Side-chain swaps in a minibinder against a bacterial chemotaxis protein

The target was a chemotaxis protein from Pseudomonadota, or possibly a single domain of it. Its binding site was a helical surface where leucines, alanines and glycines lay among charged side chains.

Target sequence: MTEEEVCAEGVAKIVVDLTGLLAALQSATIPGKPWQRQLLRDLDEADTHLQILRLTIAMNRRDDEVLSAARSLTSVLTRAASTIGRGRADQGTRDATRLLAGLAKELHARLEAYAE

Starting sequence of the 63-residue minibinder: SELDLIKEELAGMSRKEQKEFFEEAVRSGVFSYDELSELSKDDPVLLAFYLRARREYEREVNQ

The two are predicted to dock like this:
């Protein structure tokens, strides 16, 4: 397996994990308390960036639009994880959101390495 | 189905027990990753347990 094929496989795996975890958090979070509504807004913004990434990666693009989407995804999810870490969210939700942000950071790092 | 029975058992476990289930399941290889994904996809807490366990195991294997 070539270095490019190994890198692309790793990116695809992270995108699948991000997609699944994002959807599960969206489905499980009711729009009730202020922290829940804020989390849902952040997840909706993140979903927008993730859809751009899924489409552009599927088209085998590795340009500035892909990197910008990955940066934006990481930014919104990192903020979301920090915000609910200080709120009244249960431990499970906080852990899941932190994992989501971590996956986004890893994806962004891999895409930056891939572009170089 | 067999996975439906396991889902029911998982629903009866504590969060600590669920976390331990996915840690052992990944390491033992008794379940495929597709099966573990199916068991966890509907609950973000379970999915996080599965994904963390899988990522940690893969990291250890690639050392």

Every structure and every effect on binding described here came from computational prediction, and none was measured.

The starting binder met the target through its fourth helix. Binder P44 rested against target A24, L25 and A28, binder V45 against target G92, and binder L47 against target G20 and L21. Binder A48 faced target A96, and binder L51 lay among target D17, L21 and L99. Charged residues followed. Binder R52 touched target L99 and hydrogen-bonded to the backbone of D95, close to the like charge of target R98. Binder R54, R55 and E58 formed salt bridges with target D17, E106 and K13, respectively.

Each mutant was made from the best design up to that point, called the parent sequence, and compared with it. All swaps refer to binder residues.

Carrying L51->Y, the binder was predicted to bind far worse than the parent sequence. The leucine had touched target D17, L21 and L99, whereas the tyrosine found no lasting partner and the binder sat differently on the target. A large ring with a polar tip probably could not fit between the target's leucines.

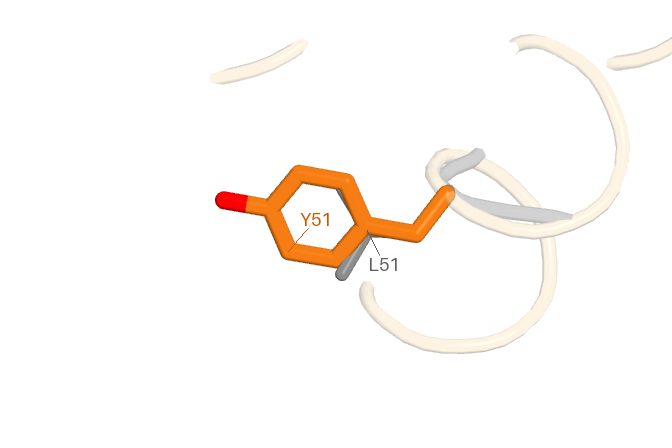
L51->Y, with the old binder laid onto the new pose, the old side chain gray and the new one orange; target residues, blue in the close-ups, are too distant to be drawn here. Throughout, dashed lines are the polar contacts of just the one model drawn; the text goes by what most predictions agree on, which may be fewer bonds.

For the P44->F mutant, the computed result was a large loss of binding relative to the parent sequence. Proline had nestled against target A24, L25 and A28, but with phenylalanine the binder could not be placed reliably. Proline is compact and suits the beginning of a helix, so both fit and backbone shape may have suffered.

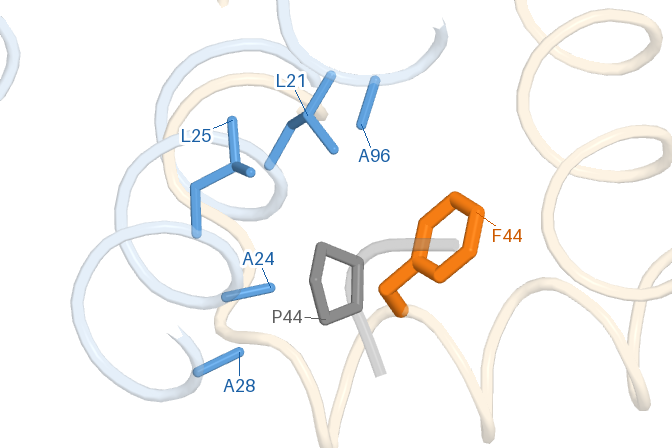
P44->F, laid onto the earlier pose, with target L21, A24, L25, A28 and A96.

The swap R55->E fell far short of the parent sequence in predicted binding. Arginine had leaned on target L103 and paired with E106, and the mutant gave no dependable complex. The likely reason was that a negative side chain now faced a negative partner.

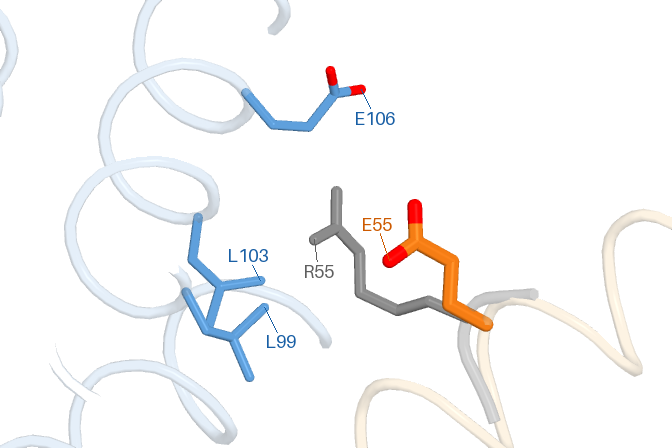
R55->E, with target L99, L103 and E106.

The binder bearing A48->I was expected to stick to the target far worse than the parent sequence. The alanine had sat directly against target A96, and no convincing bound arrangement emerged with isoleucine. Facing alanines let helices approach closely, which suggested that isoleucine was too large for the gap.

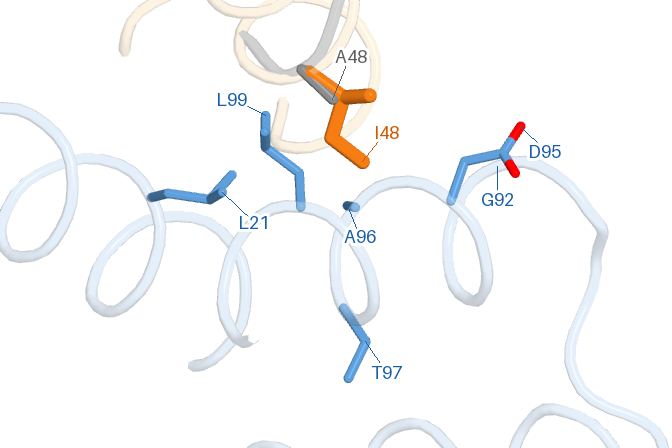
A48->I, laid onto the earlier pose, with target residues including L21, D95, A96 and L99.

After L51->F/R52->E/R55->K/E58->D, the modelled binder held on far more loosely than the parent sequence, and its position became uncertain. The swaps enlarged the residue facing target L21 and L99, put an acid near target D95, and shortened the partners of target E106 and K13. Any of these could have contributed.

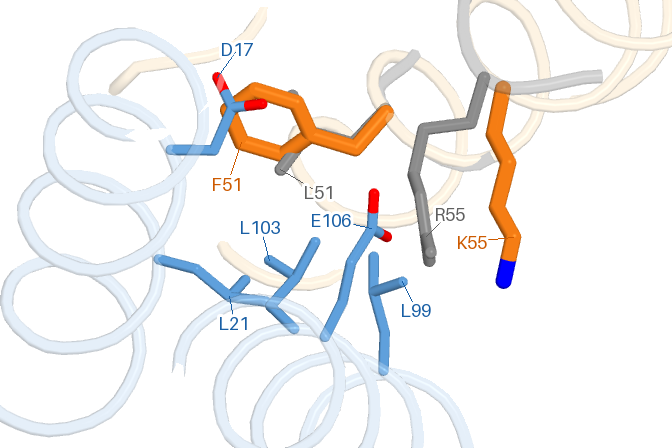
L51->F and R55->K, laid onto the earlier pose, with target D17, L21, L99, L103 and E106.

Carrying R15->Y, the binder was predicted to bind better than the parent sequence. Position 15 lay in the second helix, where arginine had made no persistent contact with the target. Tyrosine lay against target Q91 and G92 and hydrogen-bonded to D95. Its flat ring and hydroxyl apparently extended the interface beyond the fourth helix. This mutant became the parent sequence.

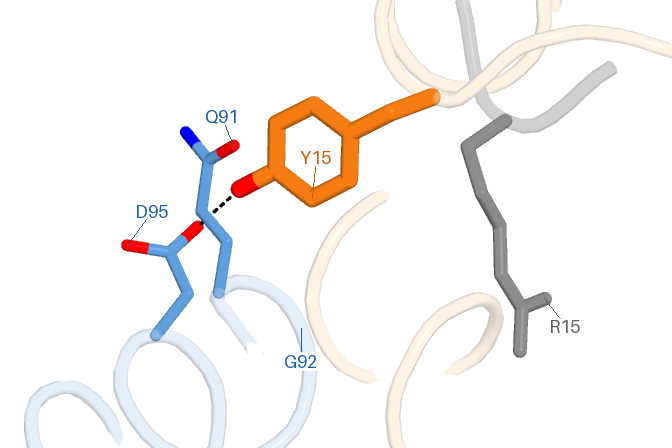
R15->Y, with target Q91, G92 and D95.

When binding was computed for P44->N, the result was a large loss relative to the parent sequence. No reliable complex remained once proline's contact with target A24, L25 and A28 was given up. Asparagine is small but polar, so excess bulk alone could not explain this position's sensitivity.

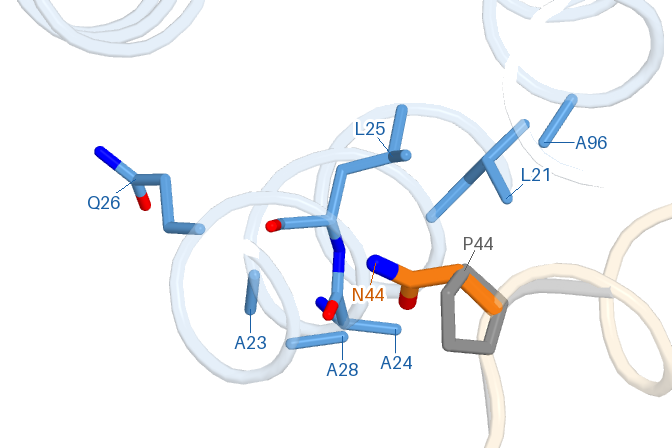
P44->N, laid onto the earlier pose, with target residues including A24, L25 and A28.

The swap Y15->L greatly underperformed the parent sequence in predicted binding. Leucine only grazed target Q91, the contact with G92 and the hydrogen bond to D95 disappeared, and the binder shifted. Hydrophobic character alone seemed a poor substitute for tyrosine's reach and hydroxyl.

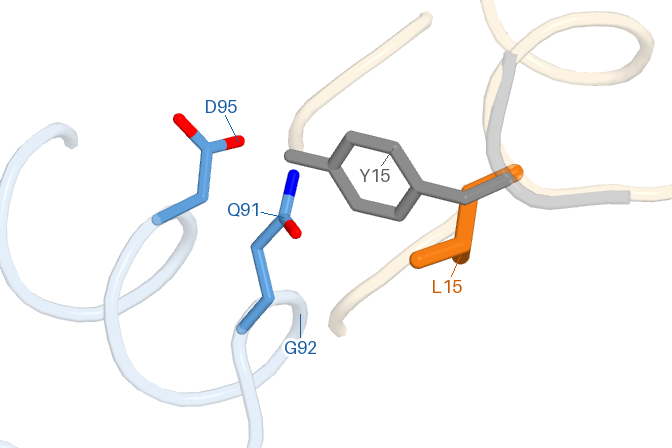
Y15->L, with target Q91, G92 and D95.

The binder bearing L47->I was expected to stick less well than the parent sequence. Both isomers touched target L21, but in the mutant binder L51 lost its own contact with that leucine. Moving the branch closer to the backbone may have disturbed packing one helical turn away.

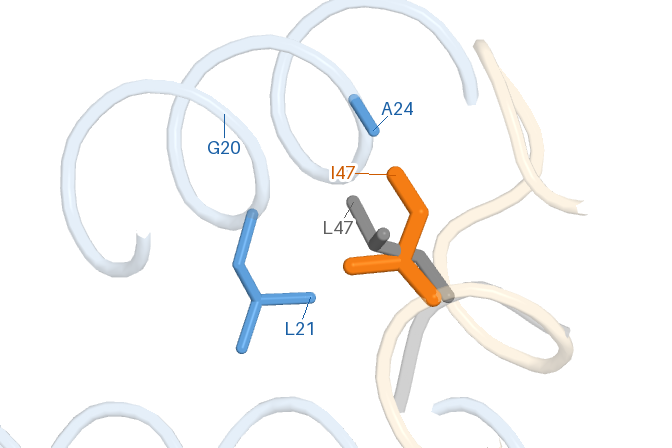
L47->I, with target G20, L21 and A24.

After R52->A, the binder was predicted to hold on more loosely than the parent sequence. Arginine had lain along target L99 and hydrogen-bonded to the backbone of D95, while alanine scarcely reached L99. The long side chain probably helped through its nonpolar stem, its polar tip or both.

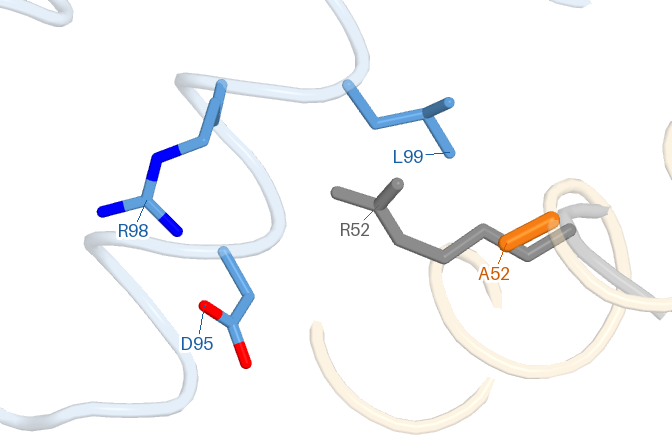
R52->A, with target D95, R98 and L99.

Carrying Y15->H/F49->N/L51->F/R52->N, the binder had far weaker computed binding than the parent sequence and no trustworthy placement. The swaps removed the tyrosine and arginine that had bonded to target D95 and again put a ring at position 51. Binder F49 had no regular target partner, though it may have supported the fold. These effects could not be separated.

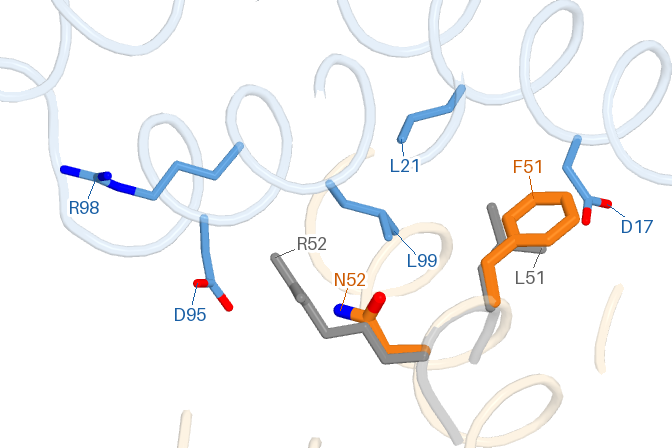
L51->F and R52->N, laid onto the earlier pose, with target D17, L21, D95, R98 and L99.

For Y15->R/V45->I/L47->F/R52->K, the predicted result was a large loss of binding relative to the parent sequence. Much of the packing survived, with binder I45 on target G92, F47 on target G20 and L21, and K52 on target L99. However, position 15 disengaged, and neither it nor position 52 hydrogen-bonded to target D95 any longer. That was a plausible cause, although the added bulk at 45 and 47 could also have mattered.

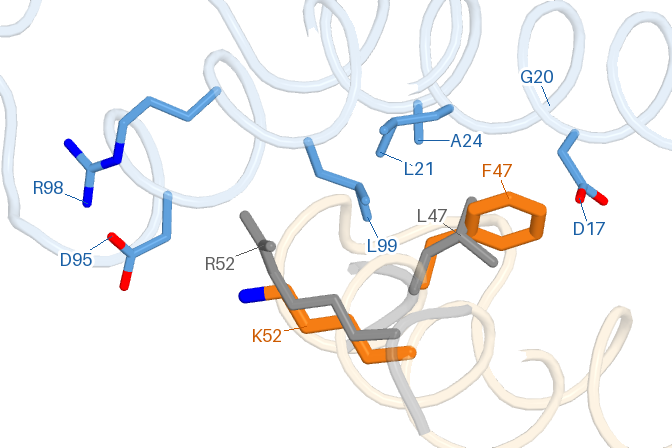
L47->F and R52->K, with target residues including G20, L21, D95 and L99.

The swap L51->I outperformed the parent sequence in modelled binding. Isoleucine stayed against target D17 and L99 but no longer met L21, so the contacts did not explain the gain. Its shape may simply have suited the space better. The new parent sequence carried both Y15 and I51.

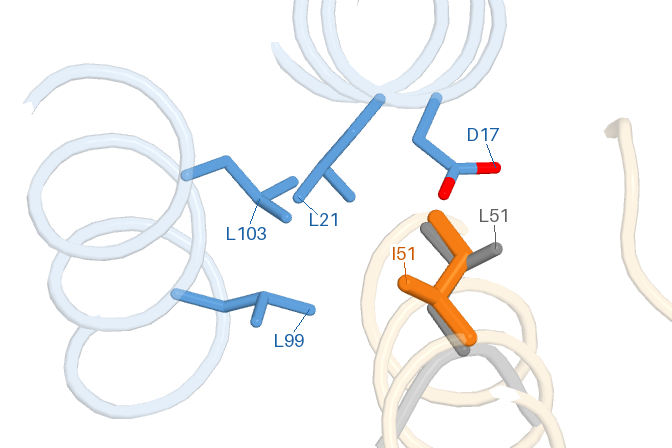
L51->I, with target D17, L21, L99 and L103.

The binder bearing Y15->Q/E20->A/S37->N/I51->L was expected to stick worse than the parent sequence. Glutamine lost tyrosine's contacts with target Q91 and D95, while leucine regained target L21. Binder positions 20 and 37, in the second and third helices, stayed out of the interface. Undoing both earlier gains was the simplest explanation.

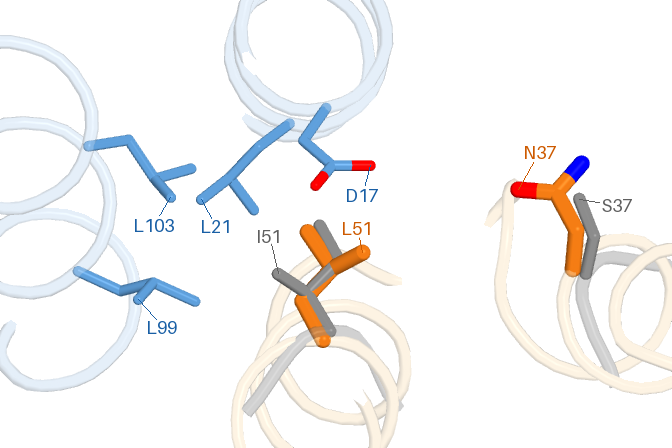
I51->L and S37->N, with target D17, L21, L99 and L103.

After A48->V, the binder was predicted to hold on about as tightly as the parent sequence. Valine reached target D95 and L99 as well as A96. Meanwhile, binder V45 lost target G92, binder L47 lost target G20, and binder R52 lost its hydrogen bond to the D95 backbone. Gains and losses appeared to cancel, and the swap was not kept.

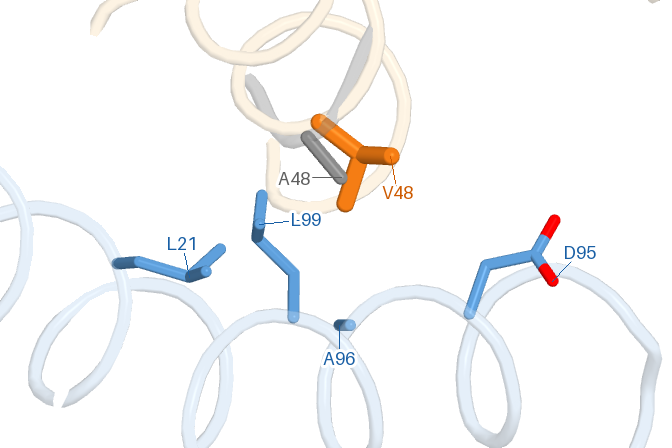
A48->V, with target L21, D95, A96 and L99.

Carrying Y15->H/A48->F/R52->T/R54->Y, the binder was predicted to bind far worse than the parent sequence, with no well-defined complex. Phenylalanine probably crowded target A96, while the other swaps replaced the hydrogen-bond partners of target D95 and a salt-bridge partner of D17. No single swap could be blamed.

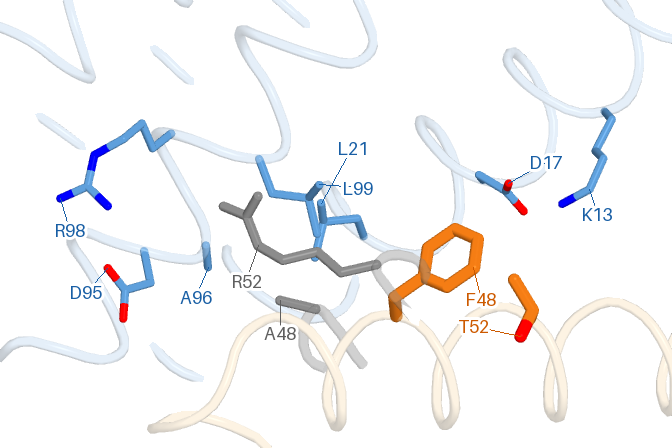
A48->F and R52->T, with target residues including L21, D95, A96 and L99.

Binding computed for the P44->I mutant showed a large loss relative to the parent sequence. Although hydrophobic like the target patch of A24, L25 and A28, isoleucine left the binder without a clear position. Aromatic, polar and aliphatic replacements had now fared alike, which pointed to proline's particular shape or its restraint of the backbone.

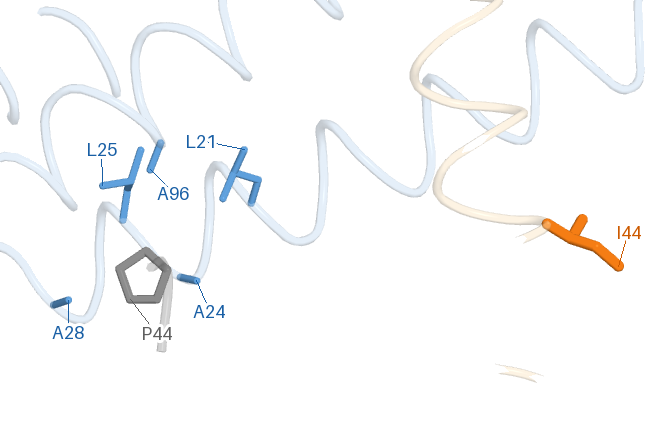
P44->I, laid onto the earlier pose, with target L21, A24, L25, A28 and A96.

The set L5->E/F31->L/V45->G/A48->V surpassed the parent sequence in predicted binding. Binder V48 again met target D95, A96 and L99, while G45 only brushed target G92. Binder I51 gained target L21, and E58 re-formed its salt bridge with target K13. As with A48->V alone, binder L47 lost target G20 and R52 lost its backbone hydrogen bond.

Because A48->V alone had been neutral, the gain required at least one of the other swaps. Shrinking position 45 may have let the helix settle around the larger V48. However, binder positions 5, in the first helix, and 31, in a loop, could have acted indirectly despite having no stable target contact. All four swaps entered the parent sequence.

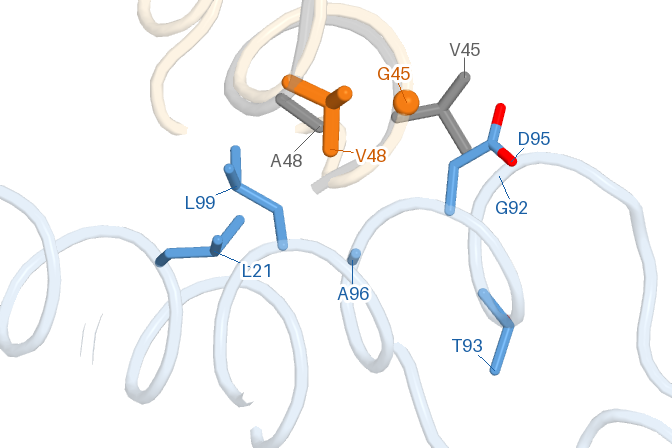
A48->V and V45->G, with target L21, G92, T93, D95, A96 and L99.

The binder bearing K41->R/V48->A/I51->V/R55->L was expected to stick less well than the parent sequence. Binder loop position 41 skimmed target A24 with either side chain. The smaller A48 lost target L99, and V51 lost target L21. Binder R55 had bridged to target D17 and E106 and rested on L103, whereas leucine hardly reached D17 and L103. Binder L47 regained target G20, but E58 parted from target K13. Thinner packing and lost charge pairs probably shared the responsibility, and the mutant was set aside.

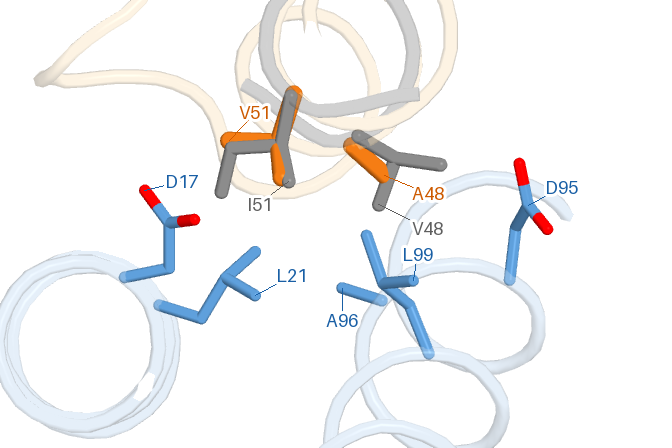
V48->A and I51->V, with target D17, L21, D95, A96 and L99.

The best design overall therefore carried L5->E/R15->Y/F31->L/V45->G/A48->V/L51->I. Its predicted binding was far better than that of the starting design, and its interface was modelled with confidence.

Final sequence: SELDEIKEELAGMSYKEQKEFFEEAVRSGVLSYDELSELSKDDPGLLVFYIRARREYEREVNQ

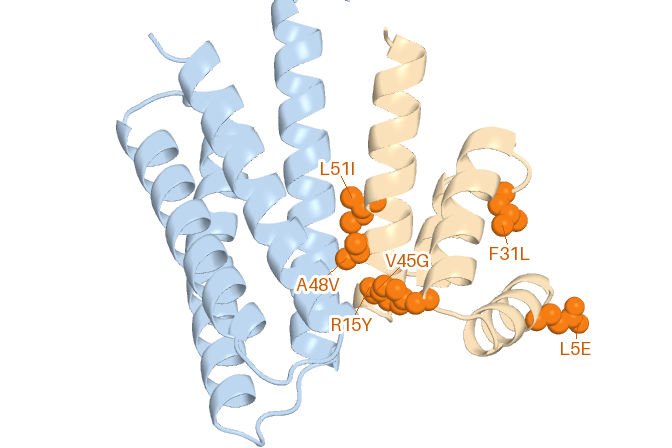
The whole final complex, with the target pale blue, the binder pale orange and the side chains that differ from the start as orange spheres.

For this target, the predictions favored a helix with closely fitted nonpolar side chains. That meant proline at binder position 44 against target A24, L25 and A28, leucine at 47 against target L21, and isoleucine at 51 among target D17, L21 and L99. Position 48 suited alanine or valine over target A96, and the best design paired valine there with glycine at 45.

Around that core, the predictions favored tyrosine at 15, reaching target Q91 and D95, arginine at 52 along target L99, and arginine at 55 beside target D17 and E106. Binder R54 and E58 added salt bridges to target D17 and K13, though neither was tested alone. The predictions argued against replacing P44 or Y15, putting anything larger than valine at 48 or an aromatic ring at 51, cutting back R52, and reversing the charge at 55.